Reading the interface between an acyl carrier protein and a small designed binder

Our target is an acyl carrier protein from Nitrososphaerota, possibly one domain of it, a member of the family that carries growing acyl chains on a flexible arm attached to a serine. The site runs along one helix of the target, from S33 to E44, and takes in P25, W31 and D32 before it, then the loop K50, L51 and E52, and the short helix with I53, D54, I56 and F57. It has a greasy centre, L34, L37, I40, I53, I56 and F57, with a mostly acidic rim of D32, E44, E52 and D54, where K50 is the positive exception.

Nothing here was tested in the laboratory: the structures and the effects alike were computed by a structure prediction model.

The target sequence: MDKLEEIIAKNFELDPSQIKKEMTPADIETWDSLSQLNLISAIEKEFQIKLEIDEIFTVMKIGDIYDLLSKKGVL

The binder is a minibinder of 87 residues, and it began as: QPEEELLESKEDDGFFLQVRRVEDEDGNIYYILEFRYREGGVEKTKTKDLNIPKEEQHDQLFEFHEEAQEIRDEVREERRRERERQQ

Structure prediction before any mutation:
């Protein structure tokens, strides 16, 4: 089970099957600065981590979230 | 000093949170938070300067975000009540 995919889908009100790593805020109507921070908060709770501001704002597409969490060793 | 806007500026129903990254002359990096919204046809702005120790910045960012969401929720609820009163 891909828990990160579920969290992303829930945050953006998407079906998990719609999520693609190349998607950006331009591709997702529900993705703005407020929902990005909601997403980060949900991720921090699930994976028991705390992201720095400069890490949070490197996220420009879905794939960046996966890369960030992989670098943190939680994926 | 040069400033660089980091967050995309997508407007969500008139609510807009922006983070600007600032690098001072000594190379220190800090952030300025801004939340813009419309209430009663008037644009309003709330700001917070995160020129504070790095280890404190995360919690202050999310405190600001929570406050912005509370404002958004209150404004959205008032908009809903206004629509009901006009029906």
């Amino acid at each position: 089970m891909d828990k990160l995919e579920e969290i992303i889908a829930k945050n953006f009100e998407l079906d998990p099957s719609q999520i693609k790593k190349e998607m950006t805020p331009a591709d997702i109507e529900t993705w703005d600065s407020l929902s990005q921070l909601n997403l980060i908060s949900a991720i921090e709770k699930e994976f028991q981590i705390k992201l720095e501001i400069d890490e949070i704002f490197t996220v420009m597409k879905i794939g960046d979230i996966y890369d960030l969490l992989s670098k943190k060793g939680v994926l | 000093q040069p400033e660089e806007e980091l967050l995309e500026s997508k407007e969500d129903d008139g609510f807009f949170l922006q983070v600007r990254r600032v690098e001072d002359e000594d190379g220190n990096i800090y952030y300025i938070l801004e939340f813009r919204y419309r209430e009663g046809g008037v644009e309003k702005t709330k700001t917070k300067d995160l020129n504070i120790p790095k280890e404190e910045q995360h919690d202050q960012l999310f405190e600001f975000h929570e406050e912005a969401q509370e404002i958004r929720d209150e404004v959205r609820e008032e908009r809903r009540r206004e629509r009901e009163r006009q029906q």

In that starting design, three strands and a long helix met the target. On the helix, F62 sat against the target's L37, I40 and I56, with L61 beside it on L37, I53 and F57. H58 hydrogen-bonded to E44, D59 paired with K50, and H65 and Q69 reached L34 and N38. On the strands, L7 and V19 covered F57, Y31 covered I53, and K10 hydrogen-bonded to the backbone of the loop from P25 to W31. Each step below was tried on the parent sequence, meaning the best design so far.

The first step was Y31A/F35Y/A68R. In the parent sequence, the binder's Y31 lay against the target's I53, while F35 and A68 only grazed L34. The combination ranked far lower. The model did not settle on a trustworthy placement, so no new contacts can be read. One likely factor is that alanine is too small to replace the tyrosine ring over I53.

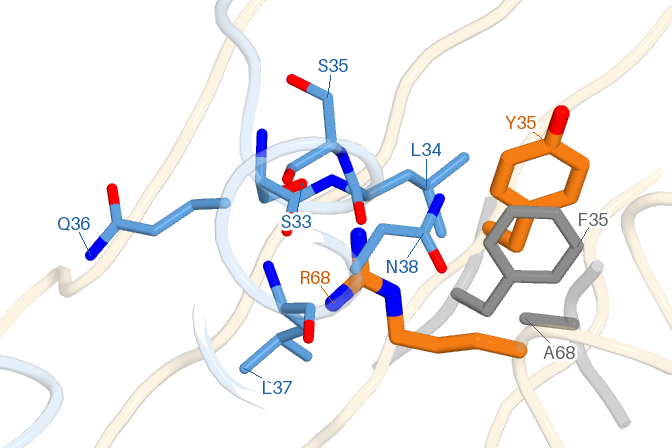
A68R and F35Y, laid onto the earlier design's pose, with old side chains in gray, new ones in orange and the target's S33, L34, S35, Q36, L37 and N38 in blue. Only one of the repeated predictions is pictured each time, with dashes for its possible hydrogen bonds; the text follows the consensus of the predictions, so the two can differ.

The second step was I52L/F62L/H65N on the same parent sequence. I52, in a loop, had no lasting contact. F62 filled the space by L37, I40 and I56, and H65 hydrogen-bonded to the backbone of L34 while touching L34, L37 and N38. Predicted binding was greatly reduced. L62 now just brushed L37 and E44. N65 kept L37 and hydrogen-bonded to N38, but lost L34. Leucine has no ring, so it probably covered the greasy patch less well.

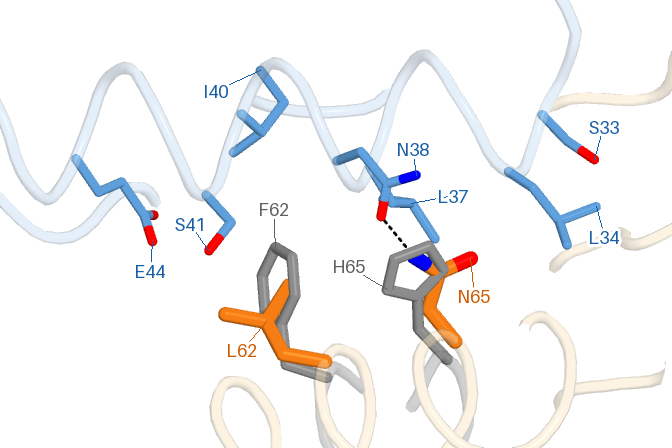
H65N and F62L beside the target's S33, L34, L37, N38, I40, S41 and E44.

Then came L7K/L17F/Y31E. L7 sat on F57, Y31 sat on I53, and L17 touched L34 and L37 while its backbone hydrogen-bonded to S33. This ranked worse. All three new residues stayed near their old partners, and F17 even added contact with S33, though K10 lost its bond to the backbone of W31. A plausible reason is that K7 and E31 set charges against the greasy side chains of F57 and I53.

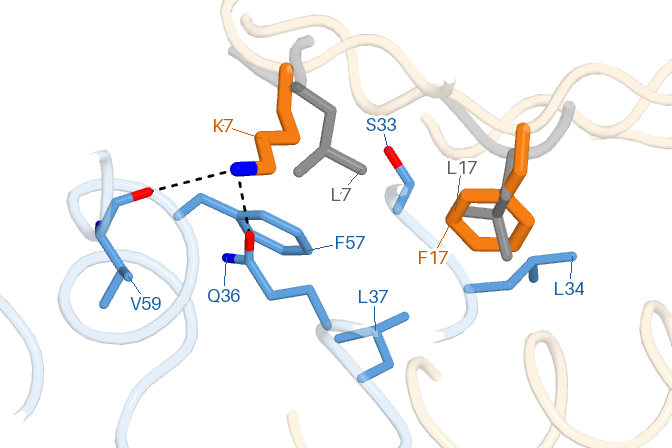
L17F and L7K near the target's S33, L34, Q36, L37, F57 and V59.

The fourth step was E8L/F62L. E8 barely met S33, and F62 was in its usual place against L37, I40 and I56. The pair was predicted to diminish binding strongly. Neither new leucine held a steady contact with the target. The loss of the aromatic side chain from the greasy patch is again the likeliest reading, although E8L came along with it.

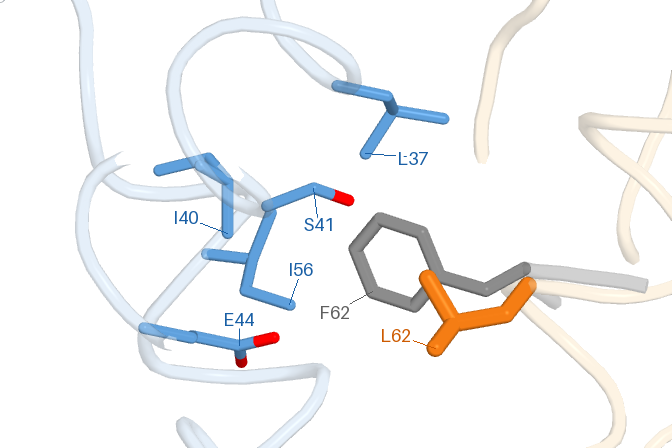
F62L beside the target's L37, I40, S41, E44 and I56.

Next was L7Y/Y31H/R72M. L7 covered F57, Y31 covered I53, and R72 lay over L34. The result ranked worse. Y7 kept F57 and gained S33 and Q36, with a hydrogen bond to Q36, while H31 and M72 held their old partners. H65 exchanged its bond to the L34 backbone for one to N38, and Q69 lost its own bond to N38. These contacts do not clearly explain the drop.

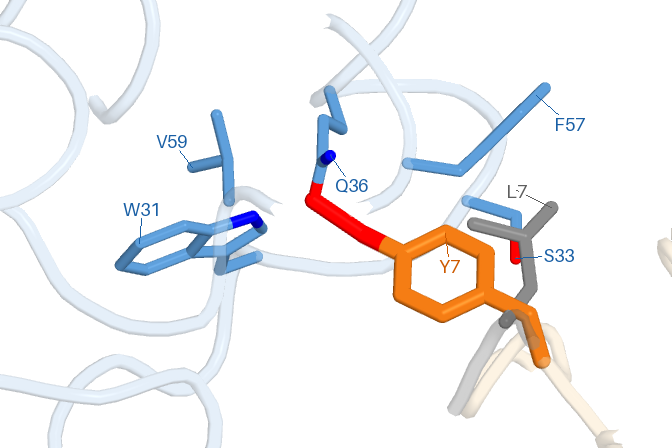
L7Y near the target's W31, S33, Q36, F57 and V59.

The sixth step was L50W/H58E/F62V. L50 grazed I53, H58 hydrogen-bonded to E44 and also touched K50, and F62 was in the greasy patch. The outcome was far worse in rank. With no reliable pose, the new contacts are unknown. E58 would bring a negative charge towards the target's E44, and that repulsion may have contributed.

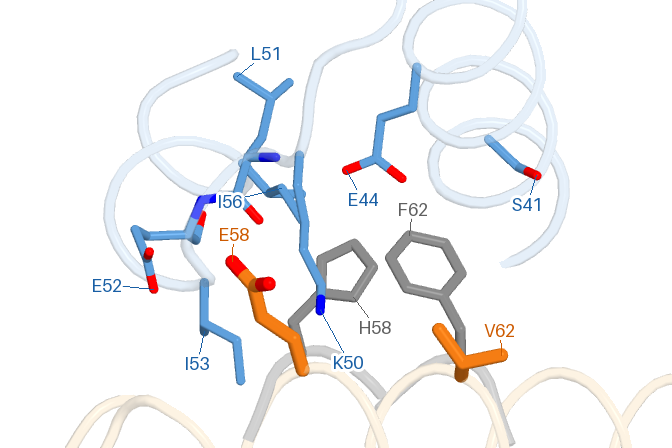
H58E and F62V, laid onto the earlier design's pose, near the target's S41, E44, K50, L51, E52, I53 and I56.

After that came E8D/F62A/R72Q, still on the starting design. E8 skimmed S33, F62 covered L37, I40 and I56, and R72 covered L34. Predicted binding was reduced. D8 still skimmed S33, A62 touched nothing steadily, Q72 scarcely met L34, and H65 let go of L34. Y31 did gain a hydrogen bond to D54 and contact with F57, which L33 also reached. Alanine is probably too small to fill the space F62 had occupied.

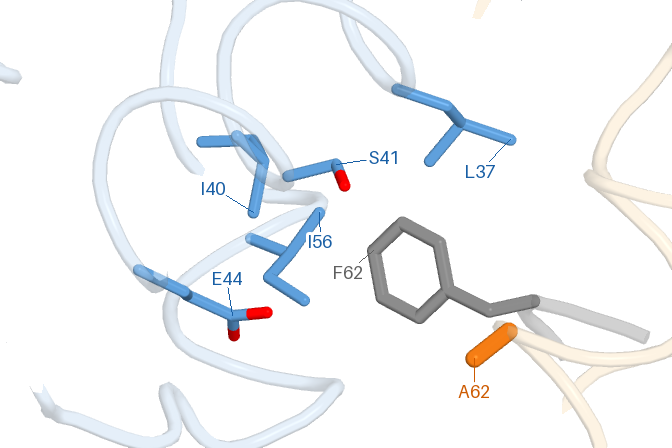
F62A beside the target's L37, I40, S41, E44 and I56.

The eighth step was K10R/D12S/H65N. K10 hydrogen-bonded to the backbone of P25, I28, E29 and W31 and touched D32. D12 sat close to D32, negative beside negative, and H65 held L34, L37 and N38. This combination ranked better, so all three mutations entered the parent sequence. R10 now hydrogen-bonded to S33 and Q36, and N65 to N38 and the backbone of L34. E8, itself unchanged, gained a hydrogen bond to S33 and contact with F57. Removing the like charge near D32 may have helped, but the three cannot be separated.

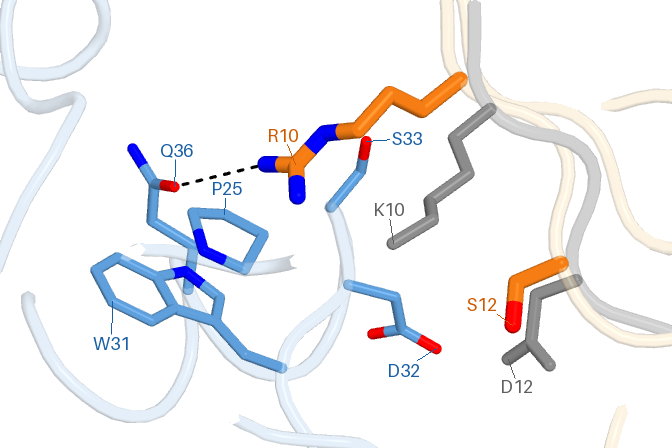
K10R and D12S, with the old binder laid onto the new pose, near the target's P25, W31, D32, S33 and Q36.

On this new parent sequence, the step was L7Y/H58K. L7 sat on F57, and H58 held E44 and K50. The pair ranked far worse. Y7 stayed on F57, while K58 formed a salt bridge with E44, hydrogen-bonded to the backbone of L51 and touched I53. But E8 lost S33 and F57. The new salt bridge evidently did not make up for the rest, and K58 also puts a positive charge near the target's K50.

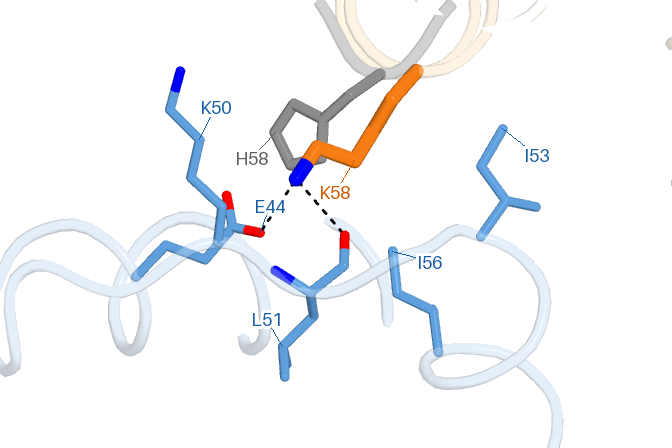
H58K near the target's E44, K50, L51, I53 and I56.

The tenth step was R10N/F62A. R10 hydrogen-bonded to S33 and Q36 and touched D32, and F62 covered L37, I40, S41 and I56. Predicted binding was greatly reduced. The whole pose shifted. N10 turned to P25 and W31, bonding to their backbone, and its own backbone paired with that of S33. A62 touched nothing steadily, and E8 lost S33 and F57. Both new side chains are smaller than the old ones, and this probably cost contact at both places.

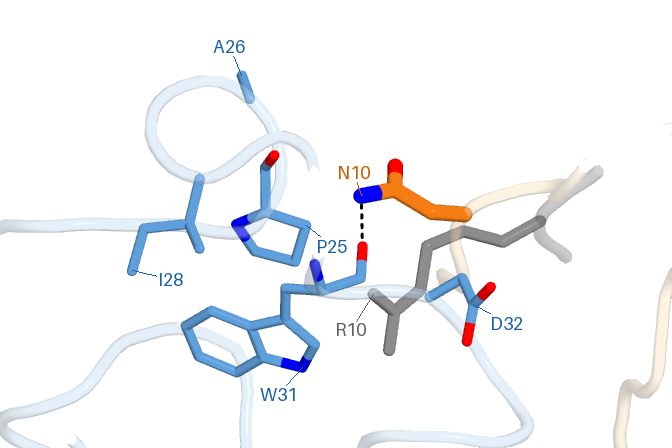
R10N, with the old binder laid onto the new pose, near the target's P25, A26, I28, W31 and D32.

Then H58M/D59W/F62Q was tried. H58 held E44 and K50, D59 made a salt bridge with K50, and F62 filled the greasy patch. The triple ranked far lower, with no placement the model could stand behind. M58 and W59 cannot supply the polar and charged partnerships of the old pair, and Q62 would set a polar group among greasy residues. Any of these may have mattered.

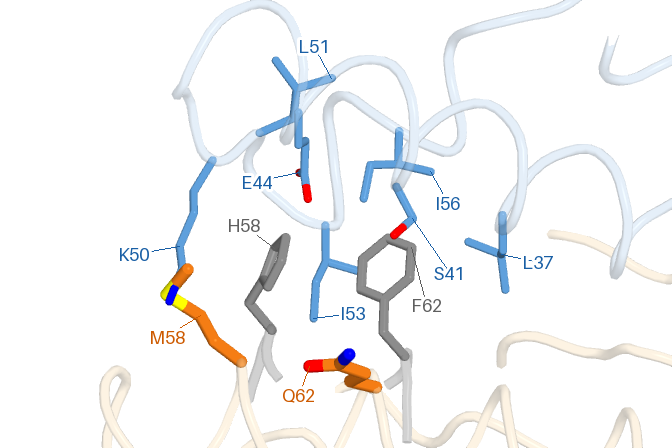
H58M and F62Q, laid onto the earlier design's pose, near the target's L37, S41, E44, K50, L51, I53 and I56.

The twelfth step was S12D/L17Y/Q69E. S12 touched D32, L17 touched S33, and Q69 hydrogen-bonded to N38. Predicted binding was essentially unchanged, and the parent sequence stayed as it was. D12 again faced D32 with a like charge, Y17 reached L34 as well as S33, and E69 kept the bond to N38. The added contact may have balanced the repulsion, though the bundle cannot show that.

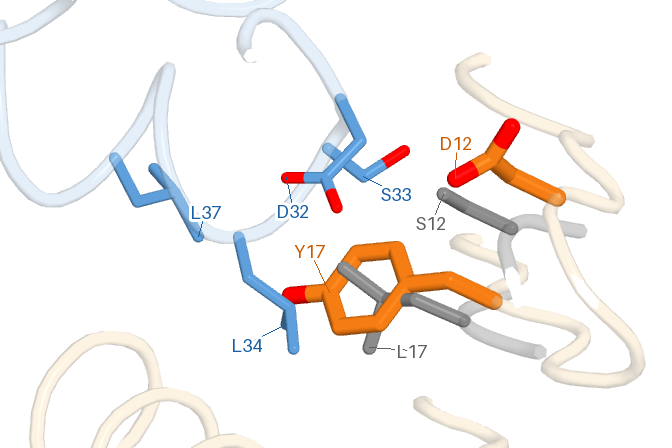
L17Y and S12D near the target's D32, S33, L34 and L37.

Next came E5T/R72K. E5 had no steady contact, while R72 made a salt bridge with D32 and lay over L34. This ranked better, and both mutations joined the parent sequence. T5 still touched nothing steadily, and K72 kept both the salt bridge and L34. The contacts therefore do not explain the gain. They show only that lysine, like arginine, supplies a positive charge for D32.

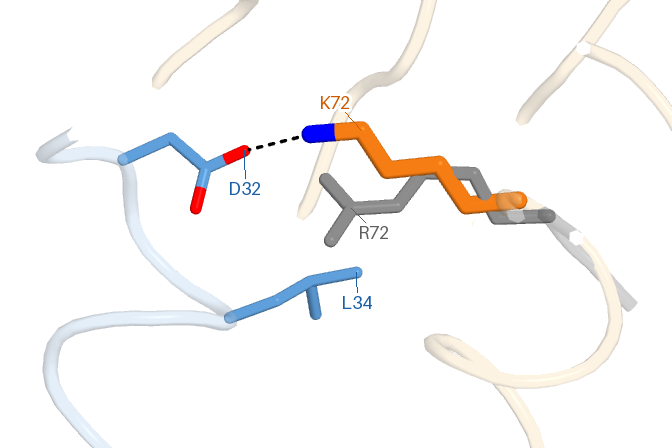
R72K near the target's D32 and L34.

The fourteenth step, on the updated parent sequence, was R10K/Q18E/N65H. R10 hydrogen-bonded to S33 and Q36, Q18 had no steady contact, and N65 bonded to N38 and the backbone of L34. The combination was predicted to diminish binding greatly. K10 swung to the backbone of P25, I28 and W31, H65 lost the L34 backbone bond, and E8 lost S33 and F57. Giving up those polar bonds around S33 is a likely part of the cost.

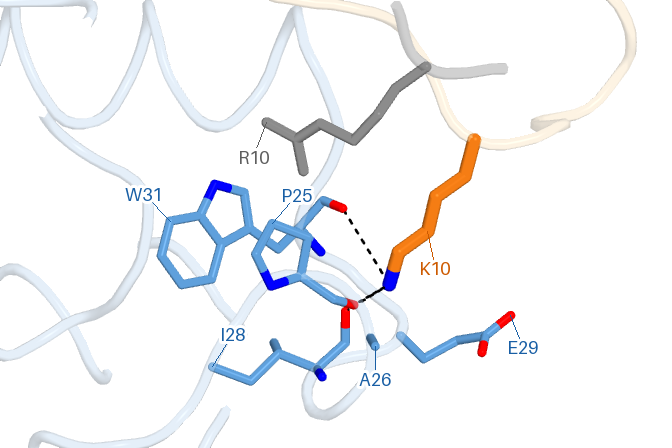
R10K, with the old binder laid onto the new pose, near the target's P25, A26, I28, E29 and W31.

Then came E8W/R21Y. E8 hydrogen-bonded to S33 and touched F57, and R21 made a salt bridge with D54. The pair ranked far worse. W8 still covered S33 and F57 but lost the hydrogen bond. Y21 had no steady contact, and Y31 lost its bond to D54. Tyrosine carries no positive charge to answer D54, which may be part of the reason.

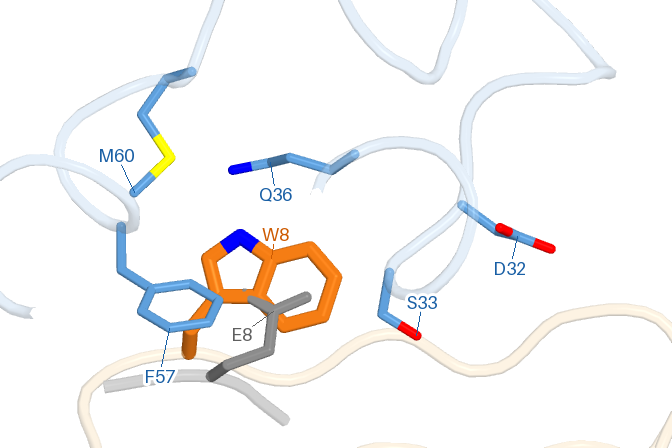
E8W near the target's D32, S33, Q36, F57 and M60.

The sixteenth step was E8L/R10K/K72R. E8 and R10 both hydrogen-bonded to S33, R10 also to Q36, and K72 paired with D32. Predicted binding fell by a large margin. L8 covered S33, L37 and F57, K10 moved to P25 and W31, R72 kept only L34, and N65 lost L34. Leucine cannot make the side-chain hydrogen bond that E8 made to S33, so more greasy contact there was probably a poor exchange.

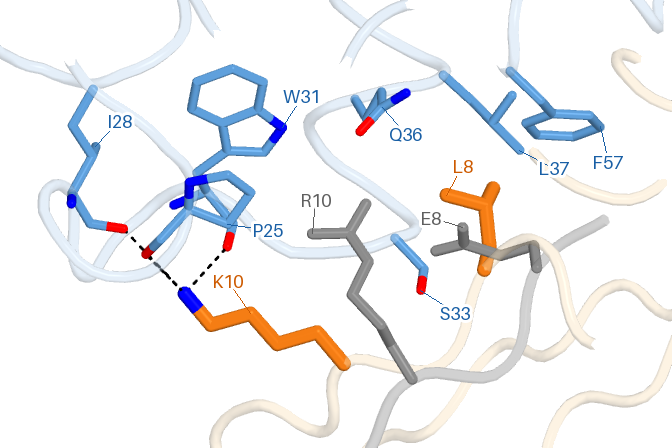
R10K and E8L near the target's P25, I28, W31, S33, Q36, L37 and F57.

The step after that was R10K/L61V. R10 held S33 and Q36, and L61 covered L37, I53 and F57. It ranked far lower. V61 kept all three partners, but K10 bonded to the backbone of P25, I28, E29 and W31, and E8 lost S33 and F57. The likeliest loss is the polar bonding at S33 and Q36, though valine's smaller size may also have counted.

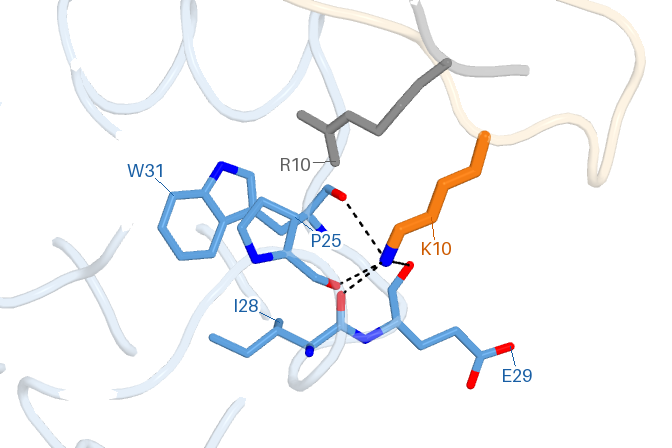
R10K, with the old binder laid onto the new pose, near the target's P25, I28, E29 and W31.

That was the end of the series. The best design overall carried E5T/K10R/D12S/H65N/R72K, and it ranked far better than the start.

Its sequence: QPEETLLESRESDGFFLQVRRVEDEDGNIYYILEFRYREGGVEKTKTKDLNIPKEEQHDQLFEFNEEAQEIKDEVREERRRERERQQ

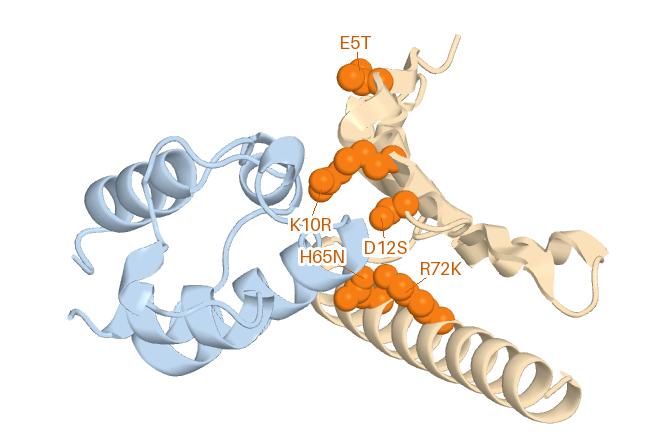
The whole final complex, with the target in pale blue, the binder in pale orange and the side chains that differ from the start as orange spheres.

So what does this target seem to want from a binder? The predictions favor a large aromatic at 62, over L37, I40 and I56. Leucine, valine, alanine and glutamine there all came with lower ranks, though always beside other mutations. Leucine at 7 and 61 and tyrosine at 31 cover F57 and I53, and every replacement tried at these positions sat in a losing combination.

Around that centre, polar side chains need the right partner. Glutamate at 8 and arginine at 10 together serve S33 and Q36. Returning to lysine at 10 always came with a large drop, and greasy residues at 8 did no better. Asparagine at 65 suits L34 and N38, but it did not rescue a design that had lost F62. Histidine at 58 and aspartate at 59 answer E44 and K50, and a charged or greasy residue at 58 never ranked well.

Positive charge suits the acidic rim: arginine at 21 for D54, and lysine or arginine at 72 for D32. Positions 12, 17 and 69 look more forgiving, since changing all three together left the prediction about level. What to avoid, then, is shrinking the greasy core, placing charge against it, or trading the polar bonds at S33 for contacts elsewhere. Most mutations travelled in company, so these are leanings to test one at a time.